# Nanobody variants against a DUF1993 domain protein

The target was a DUF1993 domain protein from Hypocreomycetidae: MSYTLYDAAILHTKEALNSLSSILKKAESHANASSFPTAKLAPDMLDLSFQVHFTTDTAQKIVARTTGTEPLTLSRDECTTFEQYQARIAHVLEVVEKADRELVEKRGAEVVTIGLGPGKSADMKVRDYVQGYGIPNVFFHLTTAYAILRKEGVELGKQDYIGAFMNQYF

The starting binder was a nanobody (VHH) of 118 residues: EVQLVESGGGLVQPGGSLTLSCAASGFTVGLRTMAWYRQAPGKKRELVAGILSNGSTIYMDSVKGRFTISRDNAKNSVYLQMNSLRAEDTAVYYCAAEAPEEYNQVYWGQGTLVTVSS

The two are predicted to dock like this:
Amino acid sequence: MSYTLYDAAILHTKEALNSLSSILKKAESHANASSFPTAKLAPDMLDLSFQVHFTTDTAQKIVARTTGTEPLTLSRDECTTFEQYQARIAHVLEVVEKADRELVEKRGAEVVTIGLGPGKSADMKVRDYVQGYGIPNVFFHLTTAYAILRKEGVELGKQDYIGAFMNQYF
Amino acid sequence: EVQLVESGGGLVQPGGSLTLSCAASGFTVGLRTMAWYRQAPGKKRELVAGILSNGSTIYMDSVKGRFTISRDNAKNSVYLQMNSLRAEDTAVYYCAAEAPEEYNQVYWGQGTLVTVSS
């Protein structure tokens, strides 16, 4: 069986969301957890709540673009507490789990438009978007969330991150 | 903390000129995309002009040749020079700064009103 666009896009996205859920569960049990939603890596960067929001929003947009469906409109105001983080992750996981493999496999050459800031956009084939923007952006925000929590003193290790990706393969 | 403070709005006659200023604090303006947006009554907020970290500029078609976006890294400020103003340029103008880690996520100023009327 070949490695396909579904594997690269949908399965990676599912694994990333499960990884995010796992690191957030550990963070929630920490004595200082109430301060984490507004914690940042640097004063001019976005906080933990934004990283959770953008991980999940990018994830559902990967599904929408690979299946040709309308993306969800996700509110940042509904993603500011640990309870809301898990609810958000569960909601987007439902979208990911409904993605039709055959539909995803057929859309690799279709073109989507990606916003790249004020007045800037790029037209990309879906396969190129997944490889060069969508998946890297999911991992960027997921890893930034991990890093914020690690900086705040949560005892996260490699297994807390990689387990969701690797454990189903052995 | 990131802050953007606009100034320079006011009442001006058609054909006149106005310079808007945006003073930024909490970040370096030259390291990210800065932009001006406007919102006329009953309309959606729209991009007017942008300046990228590499200095490239973009403009909406209706303002090309009349408006110029610029920045002064030493003052950590961005400007919008507006010439040949028309009644249709009447709007609240907002300074915006792109977040460093996510495209299209912006910090907003509170806005400054520009009214073009005889």

The site on the target included the helical residues Q51, F54, Y133, N137, F140 and H141, a loop carrying D44, M45 and L46, and a glycine-rich stretch of strand and loop from G115 to K120. Residues are numbered sequentially along each chain, not by an antibody scheme. Every structure and every effect on binding described here was computed rather than measured. Each variant was made from the best design so far and compared with it.

Variant 1. I58V shortened a CDR2 isoleucine whose contacts were unknown, because the starting design could not be placed reliably on the target. Introduced into the binder, I58V improved the predicted affinity, and it was carried forward. The complex now had a defined pose, in which V58 only grazed target P118 and G119. A smaller side chain may have let that loop approach more easily, but such light contact does not explain the gain.

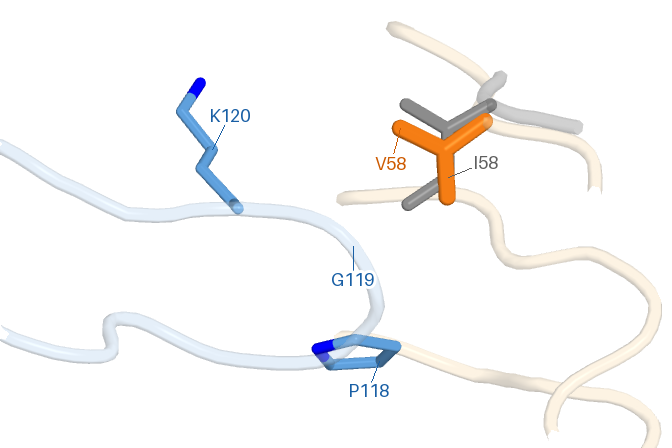
I58V beside target P118, G119 and K120, with the old side chain gray, the new one orange and target residues blue. Dashes in these pictures mark polar contacts in a single prediction; some don't hold up in repeat predictions, and the text doesn't count them.

Variant 2. Q105F put an aromatic ring in place of a CDR3 glutamine that lay against target F54. The Q105F form was predicted to grip the target less tightly and was dropped. F105 rested on target P118 instead. Binder V58 and V106 gained packing, but binder E102 lost its hydrogen bond to target N137, and binder N104 lost its hold on target G117. The ring probably fitted poorly beside F54 and disturbed its neighbors.

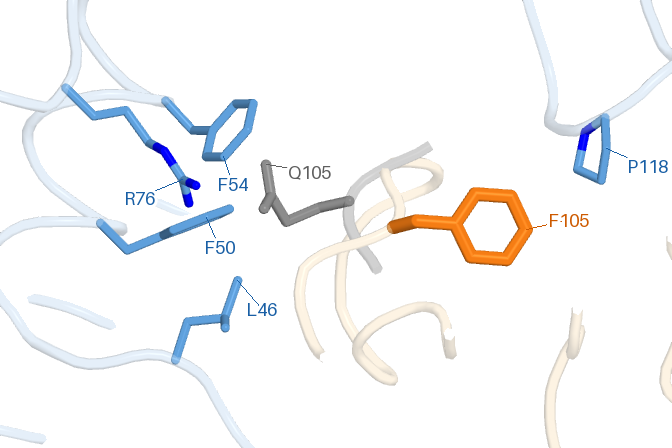
Q105F with target L46, F50, F54, R76 and P118.

Variant 3. R32S replaced the CDR1 arginine that formed a salt bridge with target D44. With R32S, the modelled association deteriorated sharply, so arginine stayed. No reliable pose remained. Serine is short and uncharged, and loss of the ion pair was the likely cause.

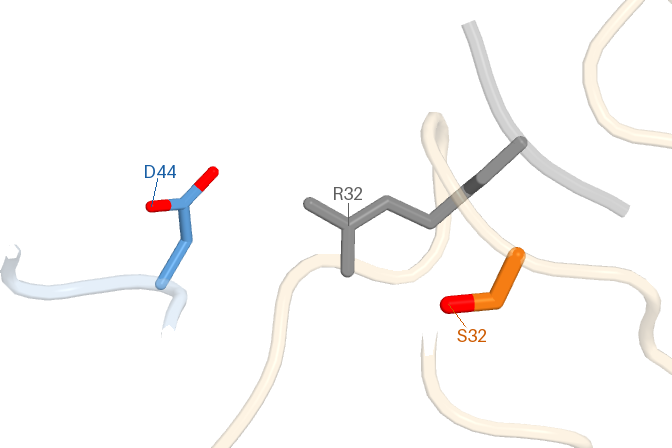
R32S next to target D44.

Variant 4. R32Y exchanged the same arginine, the partner of target D44, for a large aromatic residue able to donate a hydrogen bond. The R32Y variant's predicted grip was far looser than before, and it was set aside. Its position on the target was uncertain. Bulk and a hydroxyl group apparently could not stand in for a positive charge.

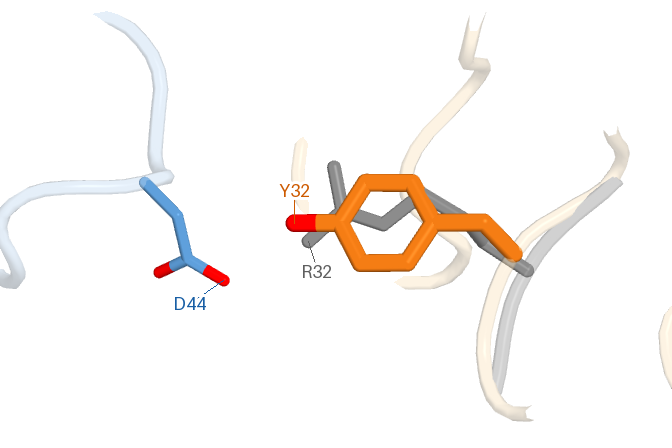
R32Y laid onto the earlier design's pose, with target D44.

Variant 5. R32K kept a positive charge opposite target D44 but carried it on lysine. This edit compromised the predicted affinity, though less than serine or tyrosine had, and R32 was retained. Again the binder had no dependable placement. Together, the three substitutions suggested that charge helped, and that arginine's longer reach and flat, hydrogen-bonding guanidinium group mattered too.

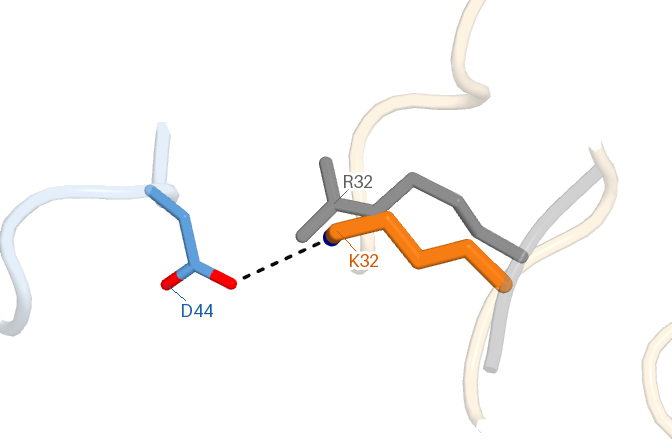
R32K alongside target D44.

Variant 6. E98F replaced a CDR3 glutamate that only brushed target L116, G117 and P118. The E98F form was computed to grip far less tightly and was discarded. It gave no trustworthy pose, and the faint original contacts do not account for so large a loss. The glutamate may have supported the shape of CDR3, or the ring may have lacked room.

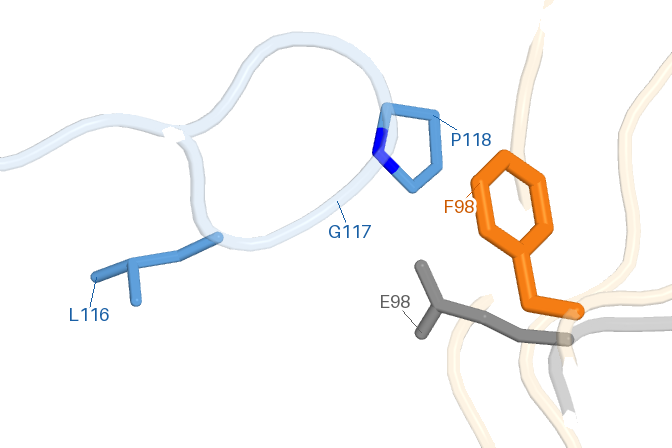
E98F with target L116, G117 and P118.

Variant 7. A99W and Y103D were made together in CDR3, where A99 had sat against target L46 and Y103 against target L116 and Y133. With both edits, the modelled association deteriorated greatly, and neither was kept. New contacts could not be assigned. Tryptophan may have overfilled a small space, while aspartate put a charge where a ring had covered nonpolar surface. Either could have been responsible.

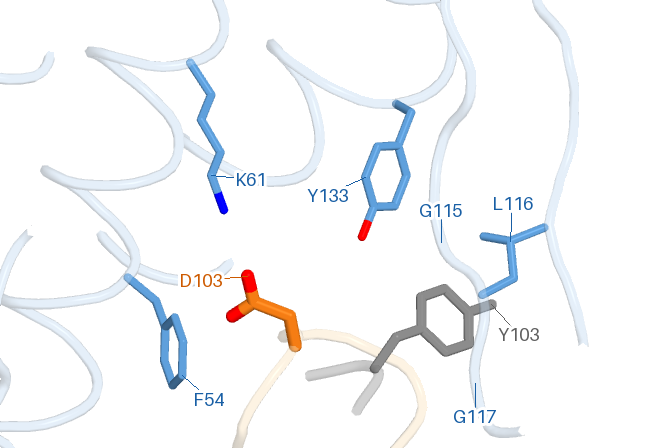
Y103D laid onto the earlier design's pose, with target residues including F54, L116 and Y133.

Variant 8. E102N and Q105R changed two CDR3 residues that lay on target F54. E102 had also packed against target H141 and hydrogen-bonded to it and to target N137. This variant's predicted grip was much looser than before, so both edits were dropped. No clear pose emerged. Removing a carboxylate and adding a positive charge nearby plausibly upset the hydrogen bonding, although the two effects could not be separated.

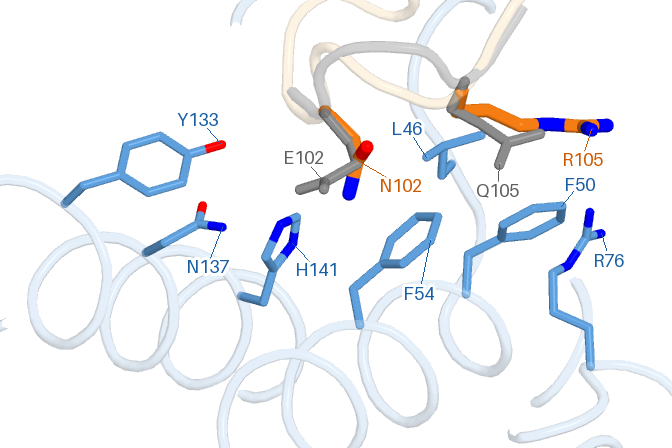
E102N and Q105R with target residues including F54, R76, N137 and H141.

Variant 9. Y107R replaced a CDR3 tyrosine that leaned on target D44 and hydrogen-bonded to the backbone of target D44 and M45. Introduced into the binder, Y107R severely compromised the predicted affinity and was rejected. The binder could no longer be placed with confidence. Although arginine complements aspartate in charge, this position probably depended on a rigid ring presenting its hydroxyl to the backbone.

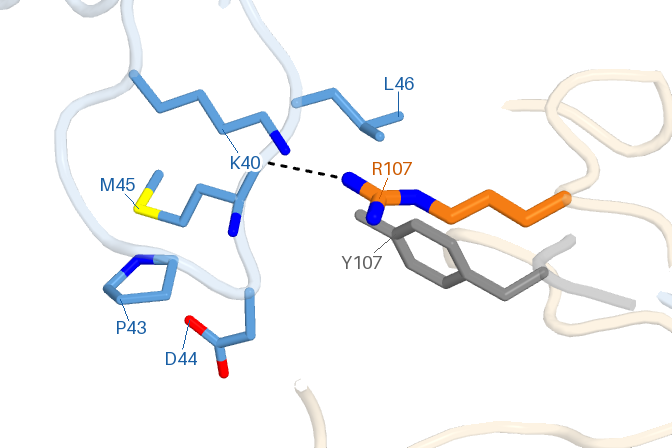
Y107R with target K40, P43, D44, M45 and L46.

Variant 10. Q105V put a small, branched, nonpolar residue in place of the glutamine on target F54. The Q105V form was predicted to grip more tightly and became the best design so far. V105 lay against both L46 and F54 of the target, though binder Y107 lost its hydrogen bond to the target M45 backbone. Valine likely suited this hydrophobic patch better than a polar amide, without the bulk of phenylalanine.

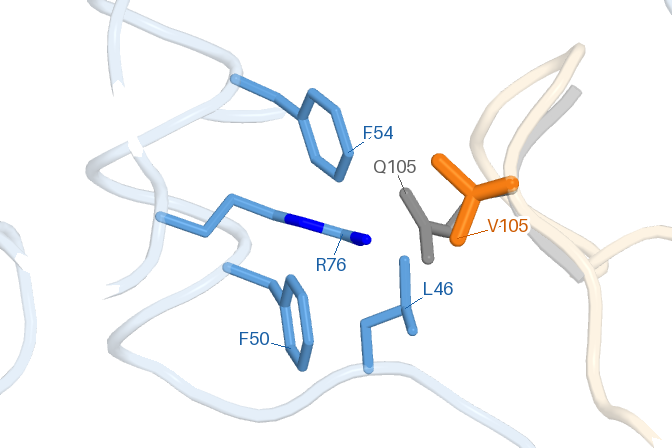
Q105V with target L46, F50, F54 and R76.

Variant 11. V105L added a carbon to the residue now touching target L46 and F54. With V105L, the computed association deteriorated markedly, and valine stayed. L105 moved to target P118, as phenylalanine had, and binder A35 lost its contact with that proline. Hydrophobicity alone was apparently insufficient: leucine reaches farther and branches later than valine, which may have made it harder to accommodate.

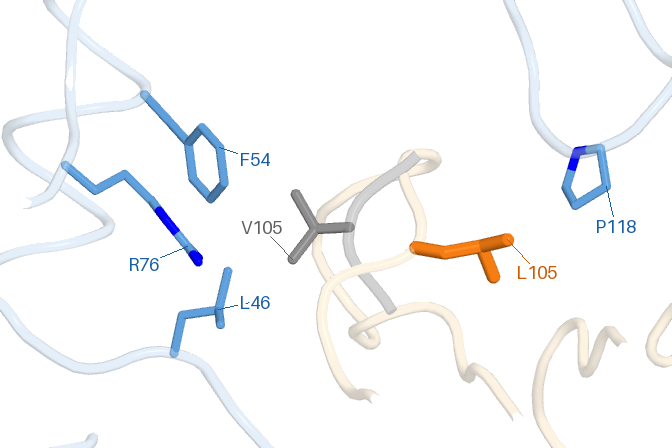
V105L with target L46, F54, R76 and P118.

Variant 12. N104S shortened a CDR3 asparagine that hydrogen-bonded to the backbone of target G117. The N104S variant's predicted grip was about as tight as before, and the edit was not adopted. S104 just skimmed target F54. Binder V105 shifted from target L46 and F54 to P118, and binder F27 met target D44. The new packing may have offset the losses, and the bond to G117 seemed dispensable.

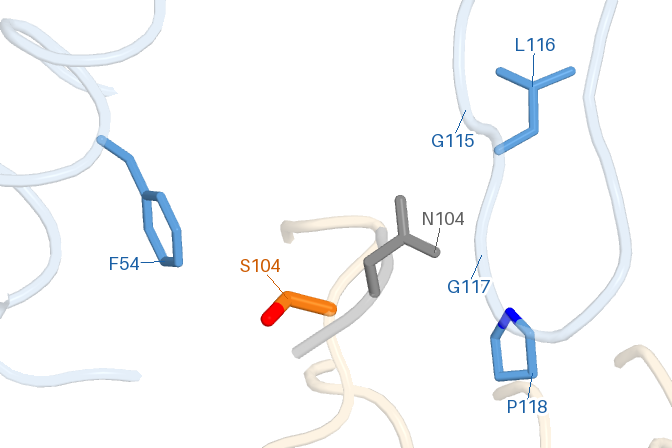
N104S with target F54 and G115 through P118.

Variant 13. L52F enlarged a CDR2 leucine that scarcely reached target K120, while E101D shortened a CDR3 glutamate. E101 had lain against target M45, L46, F140 and H141, with hydrogen bonds to target Q51 and the L46 backbone. Introduced together, the edits improved the predicted affinity, and both were carried forward. F52 packed against target P118 and K120. D101 kept the glutamate's hydrogen bonds and most of its packing, and now met H141 through a hydrogen bond from its own backbone. Binder E102 also settled against H141, and binder Y107 regained its bond to the M45 backbone. The ring may have covered more surface and the shorter acid drawn CDR3 closer, but neither edit was tested alone.

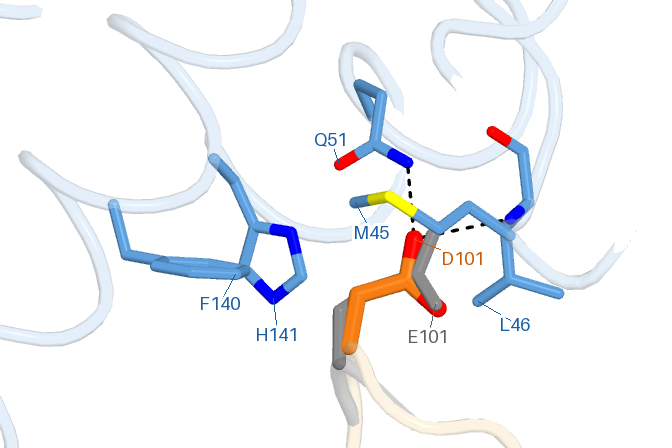
E101D with target M45, L46, Q51, F140 and H141.

Variant 14. V58M and V105L lengthened two valines, the first lightly touching target P118 and the second resting on target L46 and F54. This form was predicted to grip far less tightly, so both valines stayed. M58 only grazed target G119. L105 this time stayed on L46 and F54 and also reached target F50, but binder F52 came off target P118 and K120, and binder E102 lost its bond to target N137. Fitting leucine in may have displaced other parts of the binder, consistent with its poor result alone, though methionine could have contributed.

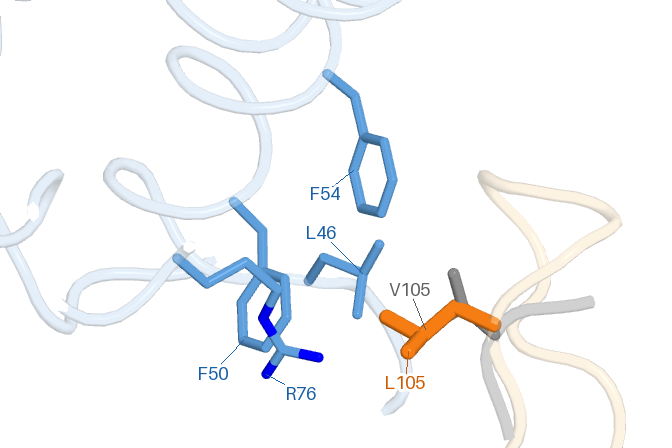
V105L with target L46, F50, F54 and R76.

Variant 15. P100R and Y103P removed one CDR3 proline and introduced another. P100 had rested on target D44 and M45, and Y103 on target L116 and Y133. With the pair, the modelled association deteriorated steeply, and it was discarded. R100 kept the proline's contacts and added a salt bridge to D44, whereas P103 merely brushed target L116, G117 and P118. Binder E98 and V106 gained contact with P118 as binder F52 lost it, and binder E102 gave up its bond to target N137 and its packing on H141. Loss of the ring or an altered loop shape probably outweighed the new salt bridge.

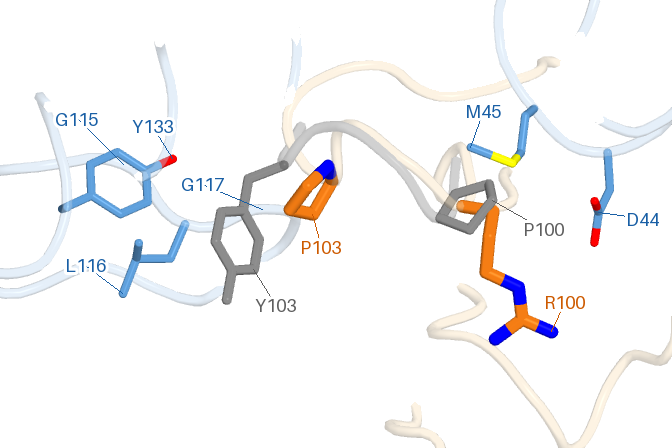
P100R and Y103P with target residues including D44, M45, L116 and Y133.

Variant 16. E102T replaced the glutamate that packed against target F54 and H141 and hydrogen-bonded to target N137 and H141. The E102T variant's predicted grip was looser than before, and glutamate was retained. T102 touched target L46 and F54 but made neither hydrogen bond. Binder N104 let go of target G117, binder V105 left target L46, and both V105 and binder E98 met target P118. Threonine was probably too short to reach the glutamate's polar partners.

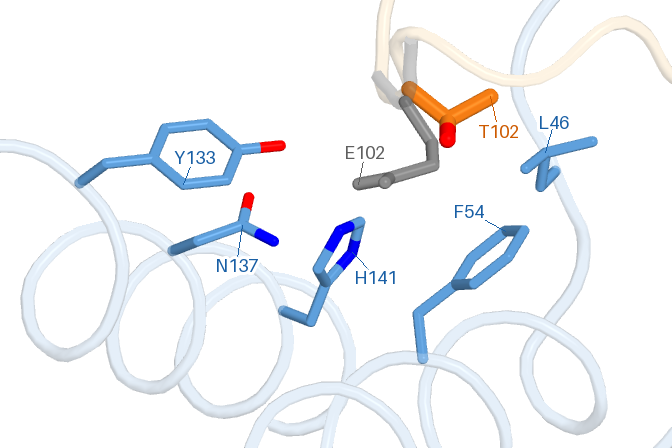
E102T with target L46, F54, Y133, N137 and H141.

Variant 17. G26P replaced a CDR1 glycine in faint contact with target D44, and V106F enlarged a CDR3 valine that had no consistent partner on the target. Introduced into the binder, the pair improved the predicted affinity and was kept. P26 made no lasting contact, while F106 lay against target P118. Aromatic rings pack well on proline, and P26 may have stiffened CDR1, but the gain could not be assigned to either edit.

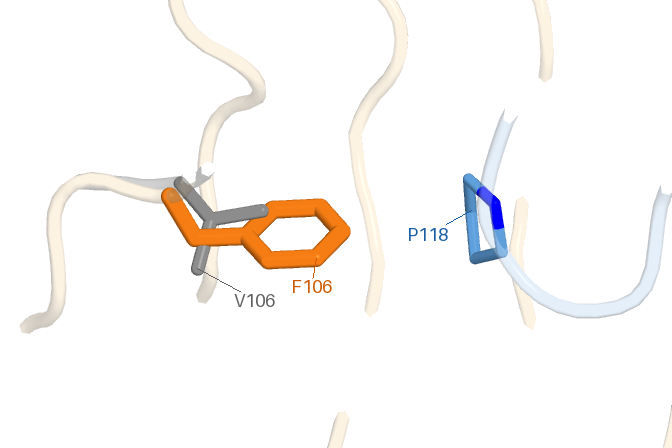
V106F beside target P118.

The best design overall was variant 17, which carried G26P, L52F, I58V, E101D, Q105V and V106F and was predicted to bind far better than the start: EVQLVESGGGLVQPGGSLTLSCAASPFTVGLRTMAWYRQAPGKKRELVAGIFSNGSTVYMDSVKGRFTISRDNAKNSVYLQMNSLRAEDTAVYYCAAEAPDEYNVFYWGQGTLVTVSS

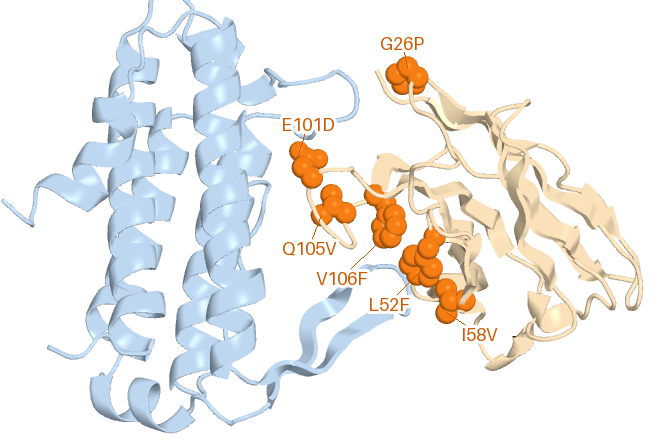
The final complex, with the target pale blue, the binder pale orange and side chains that differ from the start as orange spheres.

The predictions favor an interface carried mainly by CDR3 and supported by CDR1 and CDR2. At the target's D44 loop, they favor arginine at binder position 32 for the salt bridge and tyrosine at 107 for backbone hydrogen bonds, with the compact A99 and P100 packed alongside. Toward the helices, they favor acidic residues of suitable length: binder D101 bonding to target Q51 and the L46 backbone, and binder E102 reaching target N137 and H141.

The nonpolar surfaces call for matched shapes. Valine at binder position 105 suits target L46 and F54, and tyrosine at 103 covers target L116 and Y133. Target P118 accommodates the binder's aromatic F52 and F106 beside its T33, A35 and L47, with a small valine at 58 nearby. The preferences at binder positions 26, 52, 99, 100, 101, 103 and 106 rest on paired edits and are less certain, while position 104 tolerates serine.

The predictions argue against replacing binder R32, even with lysine, and against arginine at 107, phenylalanine at 98, a shorter neutral residue at 102, or leucine or phenylalanine at 105. They also disfavor gaining a local contact, even a salt bridge, at the cost of hydrogen bonds and packing elsewhere in the interface.